Mutating a nanobody against a bacterial RNA polymerase sigma factor

The surface this nanobody covered on its target, a bacterial RNA polymerase sigma factor (possibly one domain of it), was mostly helical and mixed hydrophobic side chains with charged ones. All structures and outcomes here were computed, and none was measured.

Target: MASDFGCPDQITTLGETEEVLFKSLKKLKRPYQDVIILRKIKDLTIKETAEILGWKESKVKTTLFRGLDALRKQMEKEGYVNEKR

Starting nanobody: QVQLVESGGGLVQAGGSLRLSCAASGYTSSIFSVGWYRQAPGKERELVAGIFIGFGITYYADSVKGRFTISRDNAKNTVYLQMNSLKPEDTAVYYCAARLRNSKKYRYWGQGTQVTVSS

This is the structural model for those sequences.
């Protein structure tokens, strides 16, 4: 329901987990941040991302794979992630 | 706008299993994350598990780690919570909630599904 926005925030809410994701993202190397933001937050295609970053599409794919792994590991340091793929 | 419908709840004996489903409709391509929450009578709603769509990253409350698994079916816009080794303390109403990209203030909640675990 629209009225549910603004529910009293509890310490175990989905918002806390999203804060950890974005905090963790900001701790990664710049190329990882850039490719994750463009591909997974802004939902651009591999081709569009390659054009913006000035990379080959293969570099976009490889860097995204490594970046998502780095993000997962960073979130594990902060206590919010299971080991899953 | 997004609408969520939970299903799969019921009565089960301790040690049993249930699989909950959270079916999403509407602008589902904008879903950023889906979480499962539960609320027992007289208690506050608590996070159980969640998934960041597109990232392949899942998370679990300590009380359910190793027993519950969250997953999704891309083709059906459905997120599942597989609950194994159920305990009486897992008894609660289970809700799914979604947050959309670019909507930090809004979470969309389902109506809930009852899970009751008897000893």
């Amino acid at each position: 329901m629209a009225s549910d926005f603004g529910c009293p925030d509890q310490i175990t809410t989905l918002g806390e987990t999203e804060e950890v994701l974005f905090k963790s993202l900001k701790k990664l190397k710049r190329p990882y941040q850039d490719v994750i933001i463009l591909r997974k937050i802004k939902d651009l295609t591999i081709k569009e991302t390659a054009e913006i970053l000035g990379w080959k599409e293969s570099k976009v794919k490889t860097t995204l794979f490594r970046g998502l792994d780095a993000l997962r590991k960073q979130m594990e340091k902060e206590g919010y992630v299971n080991e899953k793929r | 706008q997004v609408q969520l419908v939970e299903s799969g709840g019921g009565l089960v004996q301790a040690g049993g299993s249930l699989r909950l489903s959270c079916a999403a409709s509407g602008y589902t391509s904008s879903i950023f994350s889906v979480g499962w929450y539960r609320q027992a009578p007289g208690k506050e709603r608590e996070l159980v598990a969640g998934i960041f769509i597109g990232f392949g990253i899942t998370y679990y409350a300590d009380s359910v780690k190793g027993r519950f698994t969250i997953s999704r079916d891309n083709a059906k816009n459905t997120v599942y919570l597989q609950m194994n080794s159920l305990k009486p303390e897992d008894t609660a109403v289970y809700y799914c909630a979604a947050r959309l990209r670019n909507s930090k203030k809004y979470r969309y909640w389902g109506q809930g599904t009852q899970v009751t675990v008897s000893s």

Numbering is sequential along each chain and follows no antibody scheme. In the starting model, the nanobody's CDR2 lay across target Leu21, Lys40, Leu71 and Met75. CDR1 reached target Glu18 and Phe22, and CDR3 formed salt bridges with Glu18 and Asp43. Each round put one mutation into the working design, the best nanobody so far, and compared the two.

Round 1. F52L, in CDR2, was predicted to diminish binding. The nanobody's Phe52 had rested against target Thr17, Glu18 and Leu21, and the leucine variant could not be placed reliably. Leucine is hydrophobic too, but perhaps lacked the breadth to cover that stretch of helix.

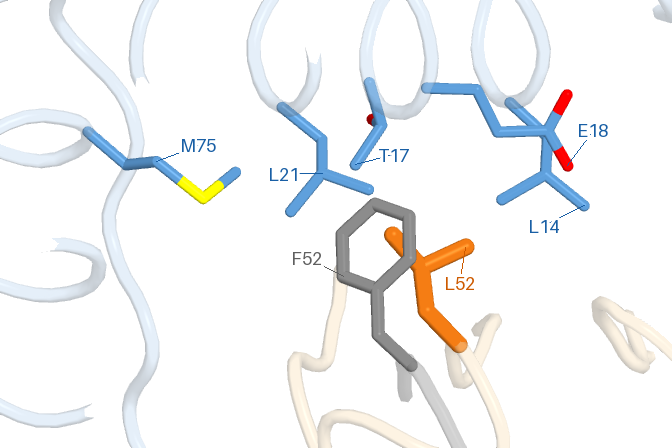
F52L near target Thr17, Glu18 and Leu21, with the old side chain gray, the new one orange and target residues blue. Throughout, dashed lines are the polar contacts of just the one model drawn; the text follows the consensus of the predictions, so the two can differ.

Round 2. With G54W, also in CDR2, predicted affinity fell. The backbone of the nanobody's Gly54 had hydrogen-bonded to target Lys40. The variant had no trustworthy pose, so it is only an inference that the bulky indole crowded this close approach.

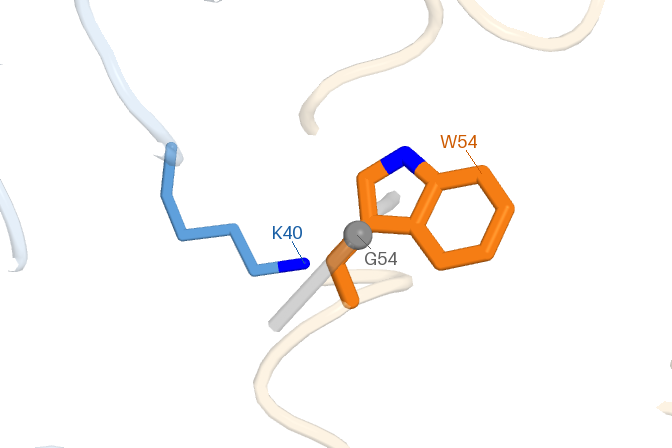
G54W beside target Lys40.

Round 3. The predicted effect of F32K, in CDR1, was negative. The nanobody's Phe32 had met target Phe22 in an aromatic pairing that a flexible, charged lysine would be unlikely to replace. The variant's position on the target was uncertain.

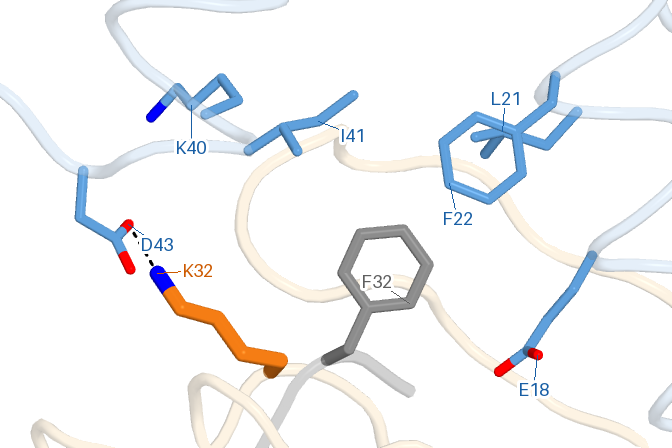
F32K near target Glu18, Leu21 and Phe22.

Round 4. G54Q left predicted affinity about the same and was not kept. The backbone hydrogen bond to target Lys40 gave way to glutamine lying against that residue. The pose shifted, and the nanobody's Phe55 reached target Ile36. Apparently a flexible side chain could fit where tryptophan had fared poorly.

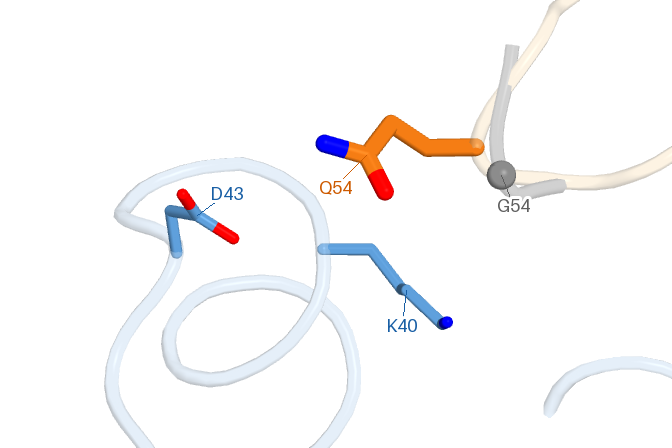
G54Q with target Lys40 and Asp43.

Round 5. F32Q underperformed in silico. As with lysine, the ring that had touched target Phe22 was gone and no dependable pose emerged. Since glutamine is neutral, the shared problem was probably the loss of a hydrophobic ring, more than charge.

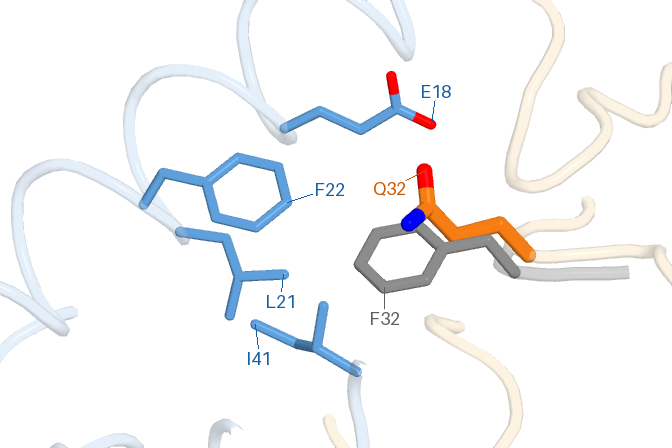
F32Q near target Glu18, Leu21 and Phe22.

Round 6. Y59F, in CDR2, made little predicted difference and was set aside. The nanobody's Tyr59 had touched target Thr17, and phenylalanine touched both Thr17 and Leu14. The pose shifted and the nanobody's Arg101 lost its packing against target Asp43, so gain and loss may have cancelled.

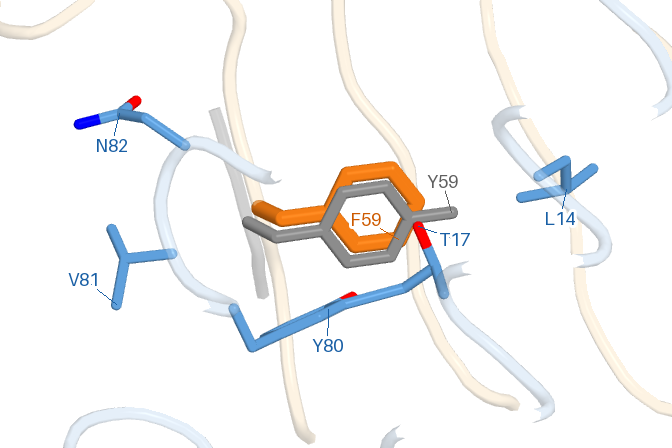
Y59F with target Leu14 and Thr17.

Round 7. R99N, in CDR3, was predicted to boost binding and entered the working design. The nanobody's Arg99 had formed a salt bridge with target Glu18; asparagine stayed against that residue and hydrogen-bonded to it instead. In the shifted pose, the nanobody's Ile57 reached target Tyr80, while its Tyr59 met target Ile11 and hydrogen-bonded to the backbone there. The shorter side chain may have allowed a fit worth more than the charge pair.

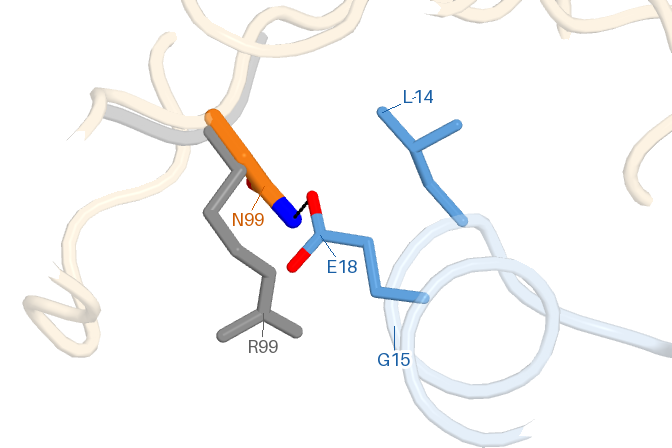
R99N with target Leu14, Gly15 and Glu18.

Round 8. R101F, in CDR3, scored below the working design in the predictions. The nanobody's Arg101 had by now only grazed target Lys40, Ile41 and Asp43, and phenylalanine settled against Ile41. However, the pose moved: framework Tyr37 lost target Thr13 and a hydrogen bond to the Leu14 backbone, and the nanobody's Ile57 lost target Tyr80. The local hydrophobic contact apparently did not repay those losses.

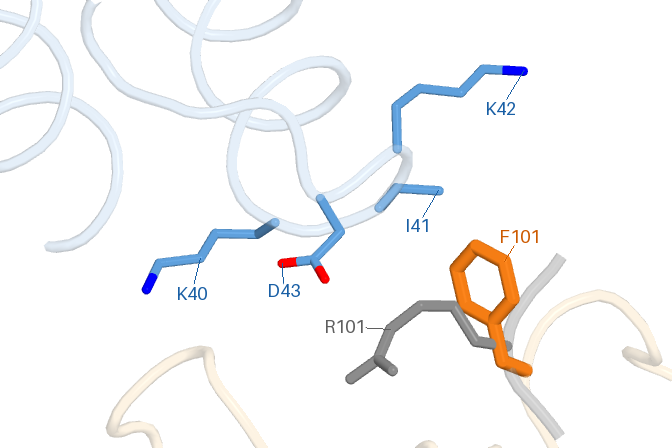
R101F with target Lys40, Ile41 and Asp43.

Round 9. For F55Y, in CDR2, predicted affinity fell sharply. The nanobody's Phe55 had sat among target Leu21, Lys40 and Leu71, and the variant could not be placed with confidence. Tyrosine adds only a hydroxyl, which suggests a snug, greasy site with no room or partner for one.

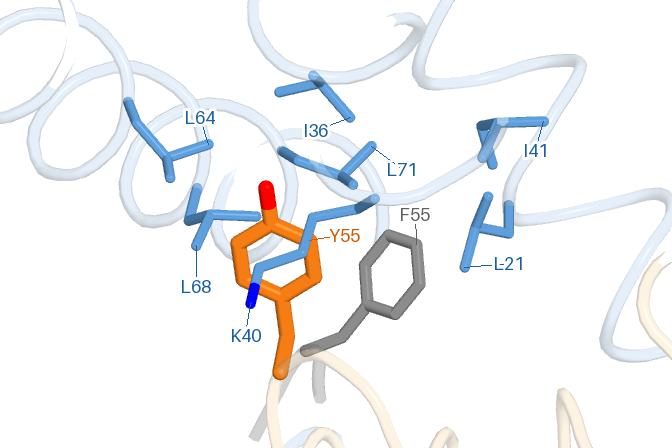
F55Y laid onto the earlier design's pose, near target Leu21, Lys40 and Leu71.

Round 10. S33A, in CDR1, had a roughly neutral predicted effect and was not adopted. The nanobody's Ser33 had hydrogen-bonded to target Glu18, whereas alanine touched target Leu14. The nanobody also lost packing from Asn99 to target Glu18 and from Lys65 to target Val81. The serine's hydrogen bond therefore looked dispensable.

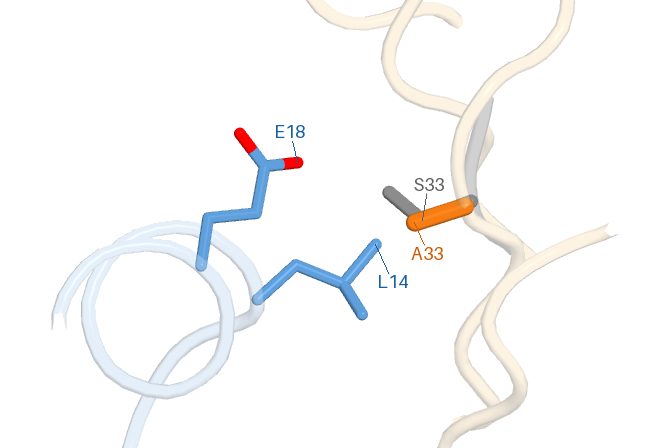
S33A with target Leu14 and Glu18.

Round 11. F55D was predicted to diminish binding greatly, and gave no reliable pose. Target Lys40 might seem a partner for aspartate, but the old ring had also touched Leu21 and Leu71. Burying a short, charged group beside those leucines would probably be costly.

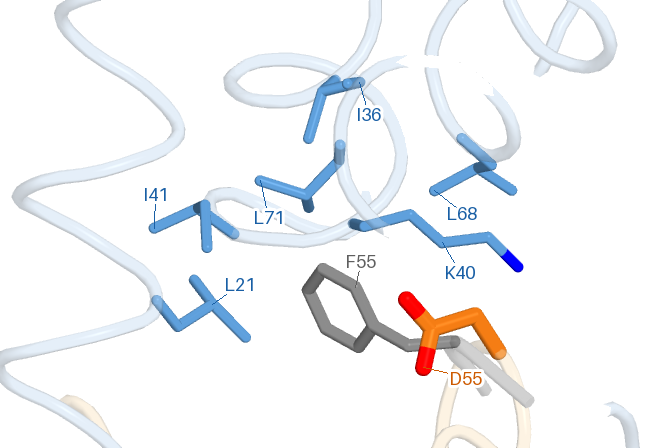
F55D laid onto the earlier design's pose, near target Leu21, Lys40 and Leu71.

Round 12. Y59F, this time alongside R99N, outperformed the working design in silico and was carried forward. The nanobody's Tyr59 had touched target Ile11 and Tyr80 and hydrogen-bonded to the Ile11 backbone; phenylalanine touched only Thr17. The nanobody's Ile57, Tyr60 and Lys65 also lost target Tyr80, Glu83 and Val81, respectively. These contacts did not explain the gain, but the contrast with round 6 showed that a mutation's predicted effect could depend on its background.

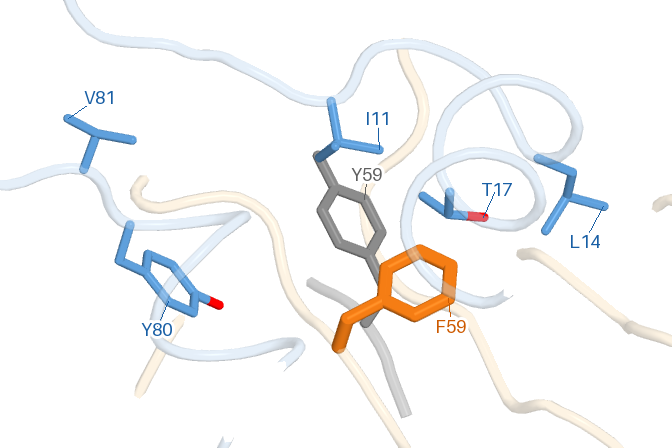
Y59F with target Ile11, Thr17 and Tyr80.

Round 13. The predicted effect of F52Q was negative. The nanobody's Phe52 had covered target Thr17, Glu18, Leu21 and Met75. Glutamine kept Glu18 and Leu21 and hydrogen-bonded to Thr17, including its backbone, but missed Met75. Elsewhere, the nanobody's Ser33 and Phe55 gained contacts, while its Leu47 lost target Leu14 and its Ile57 lost target Arg72. Together with F52L, this suggested that a broad ring mattered more here than added hydrogen bonds.

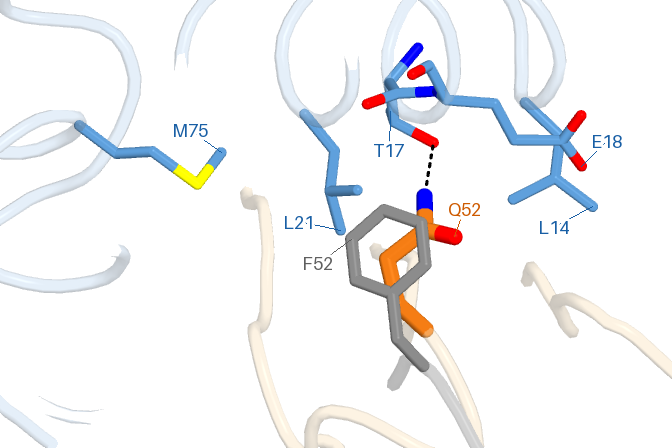
F52Q with target Thr17, Glu18, Leu21 and Met75.

Round 14. F32S scored far below the working design in silico. The nanobody's Phe32 had spanned target Glu18, Leu21 and Phe22, and serine offered only a hydrogen bond to Glu18. The pose shifted, bringing the nanobody's Phe59 to target Val81 and its Lys65 to target Asn82. As the smallest of the polar replacements, serine probably left the most hydrophobic surface uncovered.

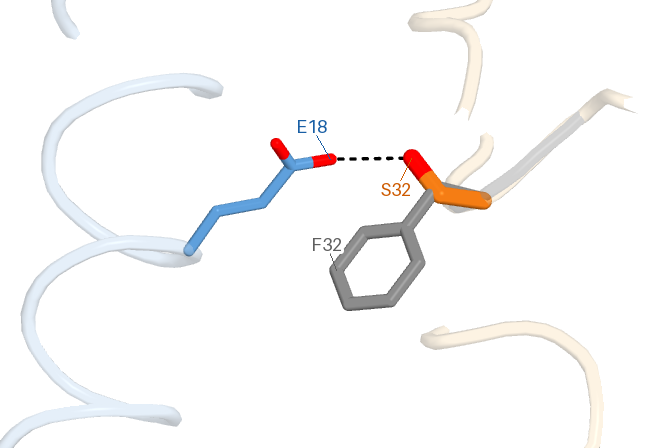
F32S beside target Glu18, with the old binder laid onto the new pose.

Round 15. With F55W, predicted affinity fell. Like the nanobody's Phe55, tryptophan touched target Leu21, Lys40 and Leu71, but it traded Leu68 for Ile36 and Ile41. The pose shifted, and the nanobody's Asn99 lost its packing against target Glu18. The largely nonpolar indole cost less than tyrosine or aspartate, yet seemed too big to sit as phenylalanine had.

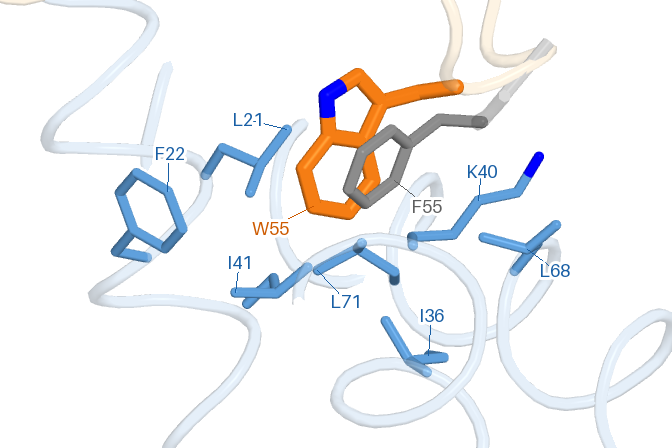
F55W with target Leu21, Ile36, Lys40, Ile41, Leu68 and Leu71.

Round 16. F55Q had a strongly negative predicted effect. The ring that had met target Leu21, Lys40, Leu68 and Leu71 became a polar amide, and the variant's placement was unreliable. Even without a charge, a polar end seemed to suit this leucine-lined site poorly.

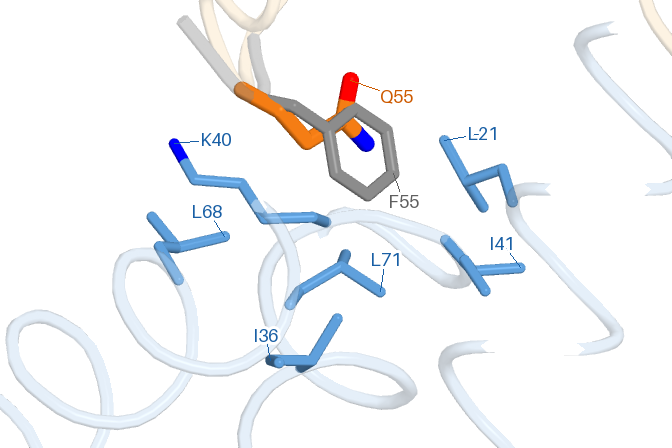
F55Q laid onto the earlier design's pose, near target Leu21, Lys40, Leu68 and Leu71.

Round 17. With R107S, in CDR3, predicted affinity rose, and the mutation was kept. The nanobody's Arg107 had only brushed target Thr13, Leu14 and Gly15, and serine made no lasting contact. No new interaction accounted for the gain, though removing a long, charged side chain with no acidic partner may have helped.

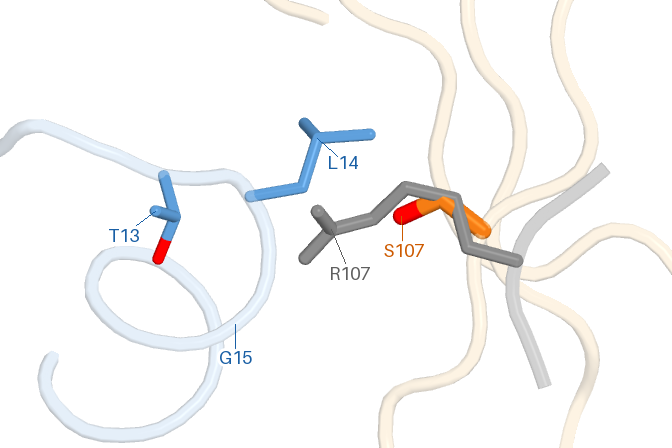
R107S near target Thr13, Leu14 and Gly15.

Round 18. G35N, in CDR1, underperformed badly in silico. The nanobody's Gly35 had lain just within reach of target Leu14, while asparagine skimmed Thr17 in a shifted pose. The nanobody's Arg101 gained a salt bridge with target Asp43, but framework Tyr37 lost its hydrogen bond to the target Leu14 backbone, and framework Leu47 lost target Thr12 and Thr13. The added side chain probably pushed this segment away from the framework.

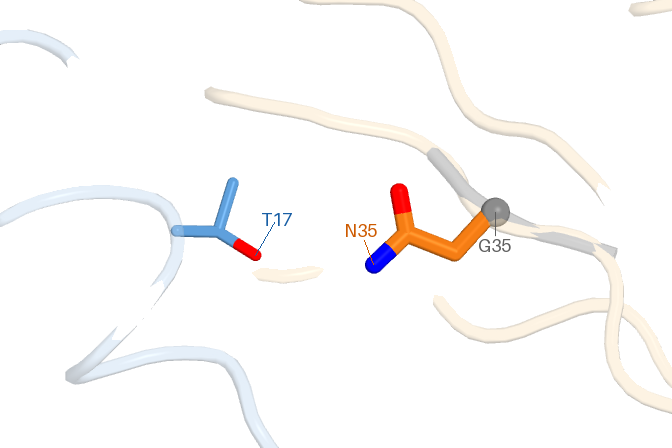
G35N beside target Thr17, with the old binder laid onto the new pose.

Round 19. R101P was predicted to diminish binding severely. The nanobody's Arg101 had hydrogen-bonded to the backbone of target Lys40 and Ile41. Proline made no steady contact, and the pose shifted, bringing the nanobody's Phe59 to target Leu14. Like phenylalanine, proline has no side-chain hydrogen-bond donor, and its rigidity may also have distorted CDR3.

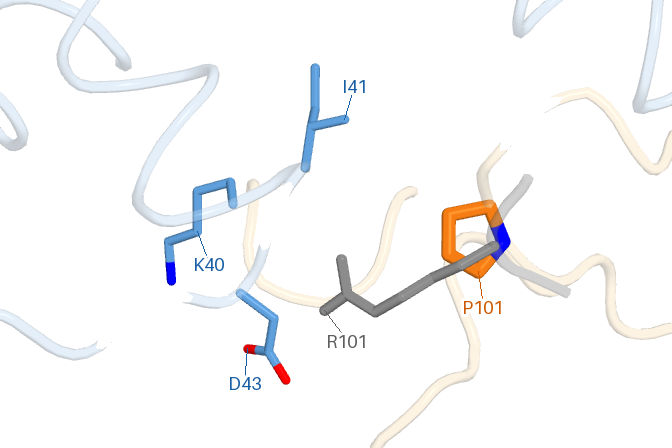
R101P near target Lys40, Ile41 and Asp43.

The best design overall came from round 17 and carried Y59F/R99N/R107S. It scored far above the starting nanobody in silico, and its interface was modelled with confidence.

Final nanobody: QVQLVESGGGLVQAGGSLRLSCAASGYTSSIFSVGWYRQAPGKERELVAGIFIGFGITFYADSVKGRFTISRDNAKNTVYLQMNSLKPEDTAVYYCAANLRNSKKYSYWGQGTQVTVSS

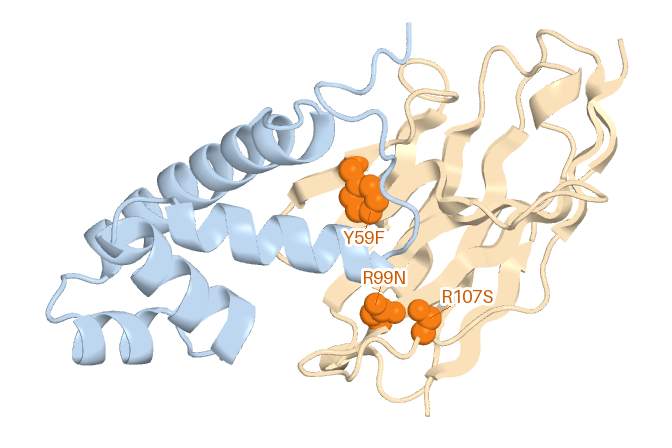
The whole final complex, with the target pale blue, the nanobody pale orange and the side chains changed by Y59F/R99N/R107S as orange spheres.

Against this target, the predictions favored three phenylalanines on the nanobody: Phe32 against target Glu18 and Phe22, Phe52 across Thr17, Glu18, Leu21 and Met75, and Phe55 among Leu21, Lys40, Leu68 and Leu71. Every replacement tried at these positions lowered predicted affinity, with 55 the least forgiving. The nanobody's Ile57 extended this patch to target Leu71, Arg72 and Met75, and framework Tyr37 and Leu47 held the target from Thr12 to Leu14, although none of those three was mutated.

Around that core, the predictions favored a short, neutral asparagine at nanobody position 99 for target Glu18, phenylalanine at 59 once that asparagine was present, and a small serine at 107. They also favored keeping arginine at 101, within reach of the backbone of target Lys40 and Ile41, and glycine at 35. Alanine at 33 and glutamine at 54 were tolerated. The changes to avoid, by these predictions, were polar or resized side chains at 32, 52 and 55, tryptophan at 54, asparagine at 35, and phenylalanine or proline at 101.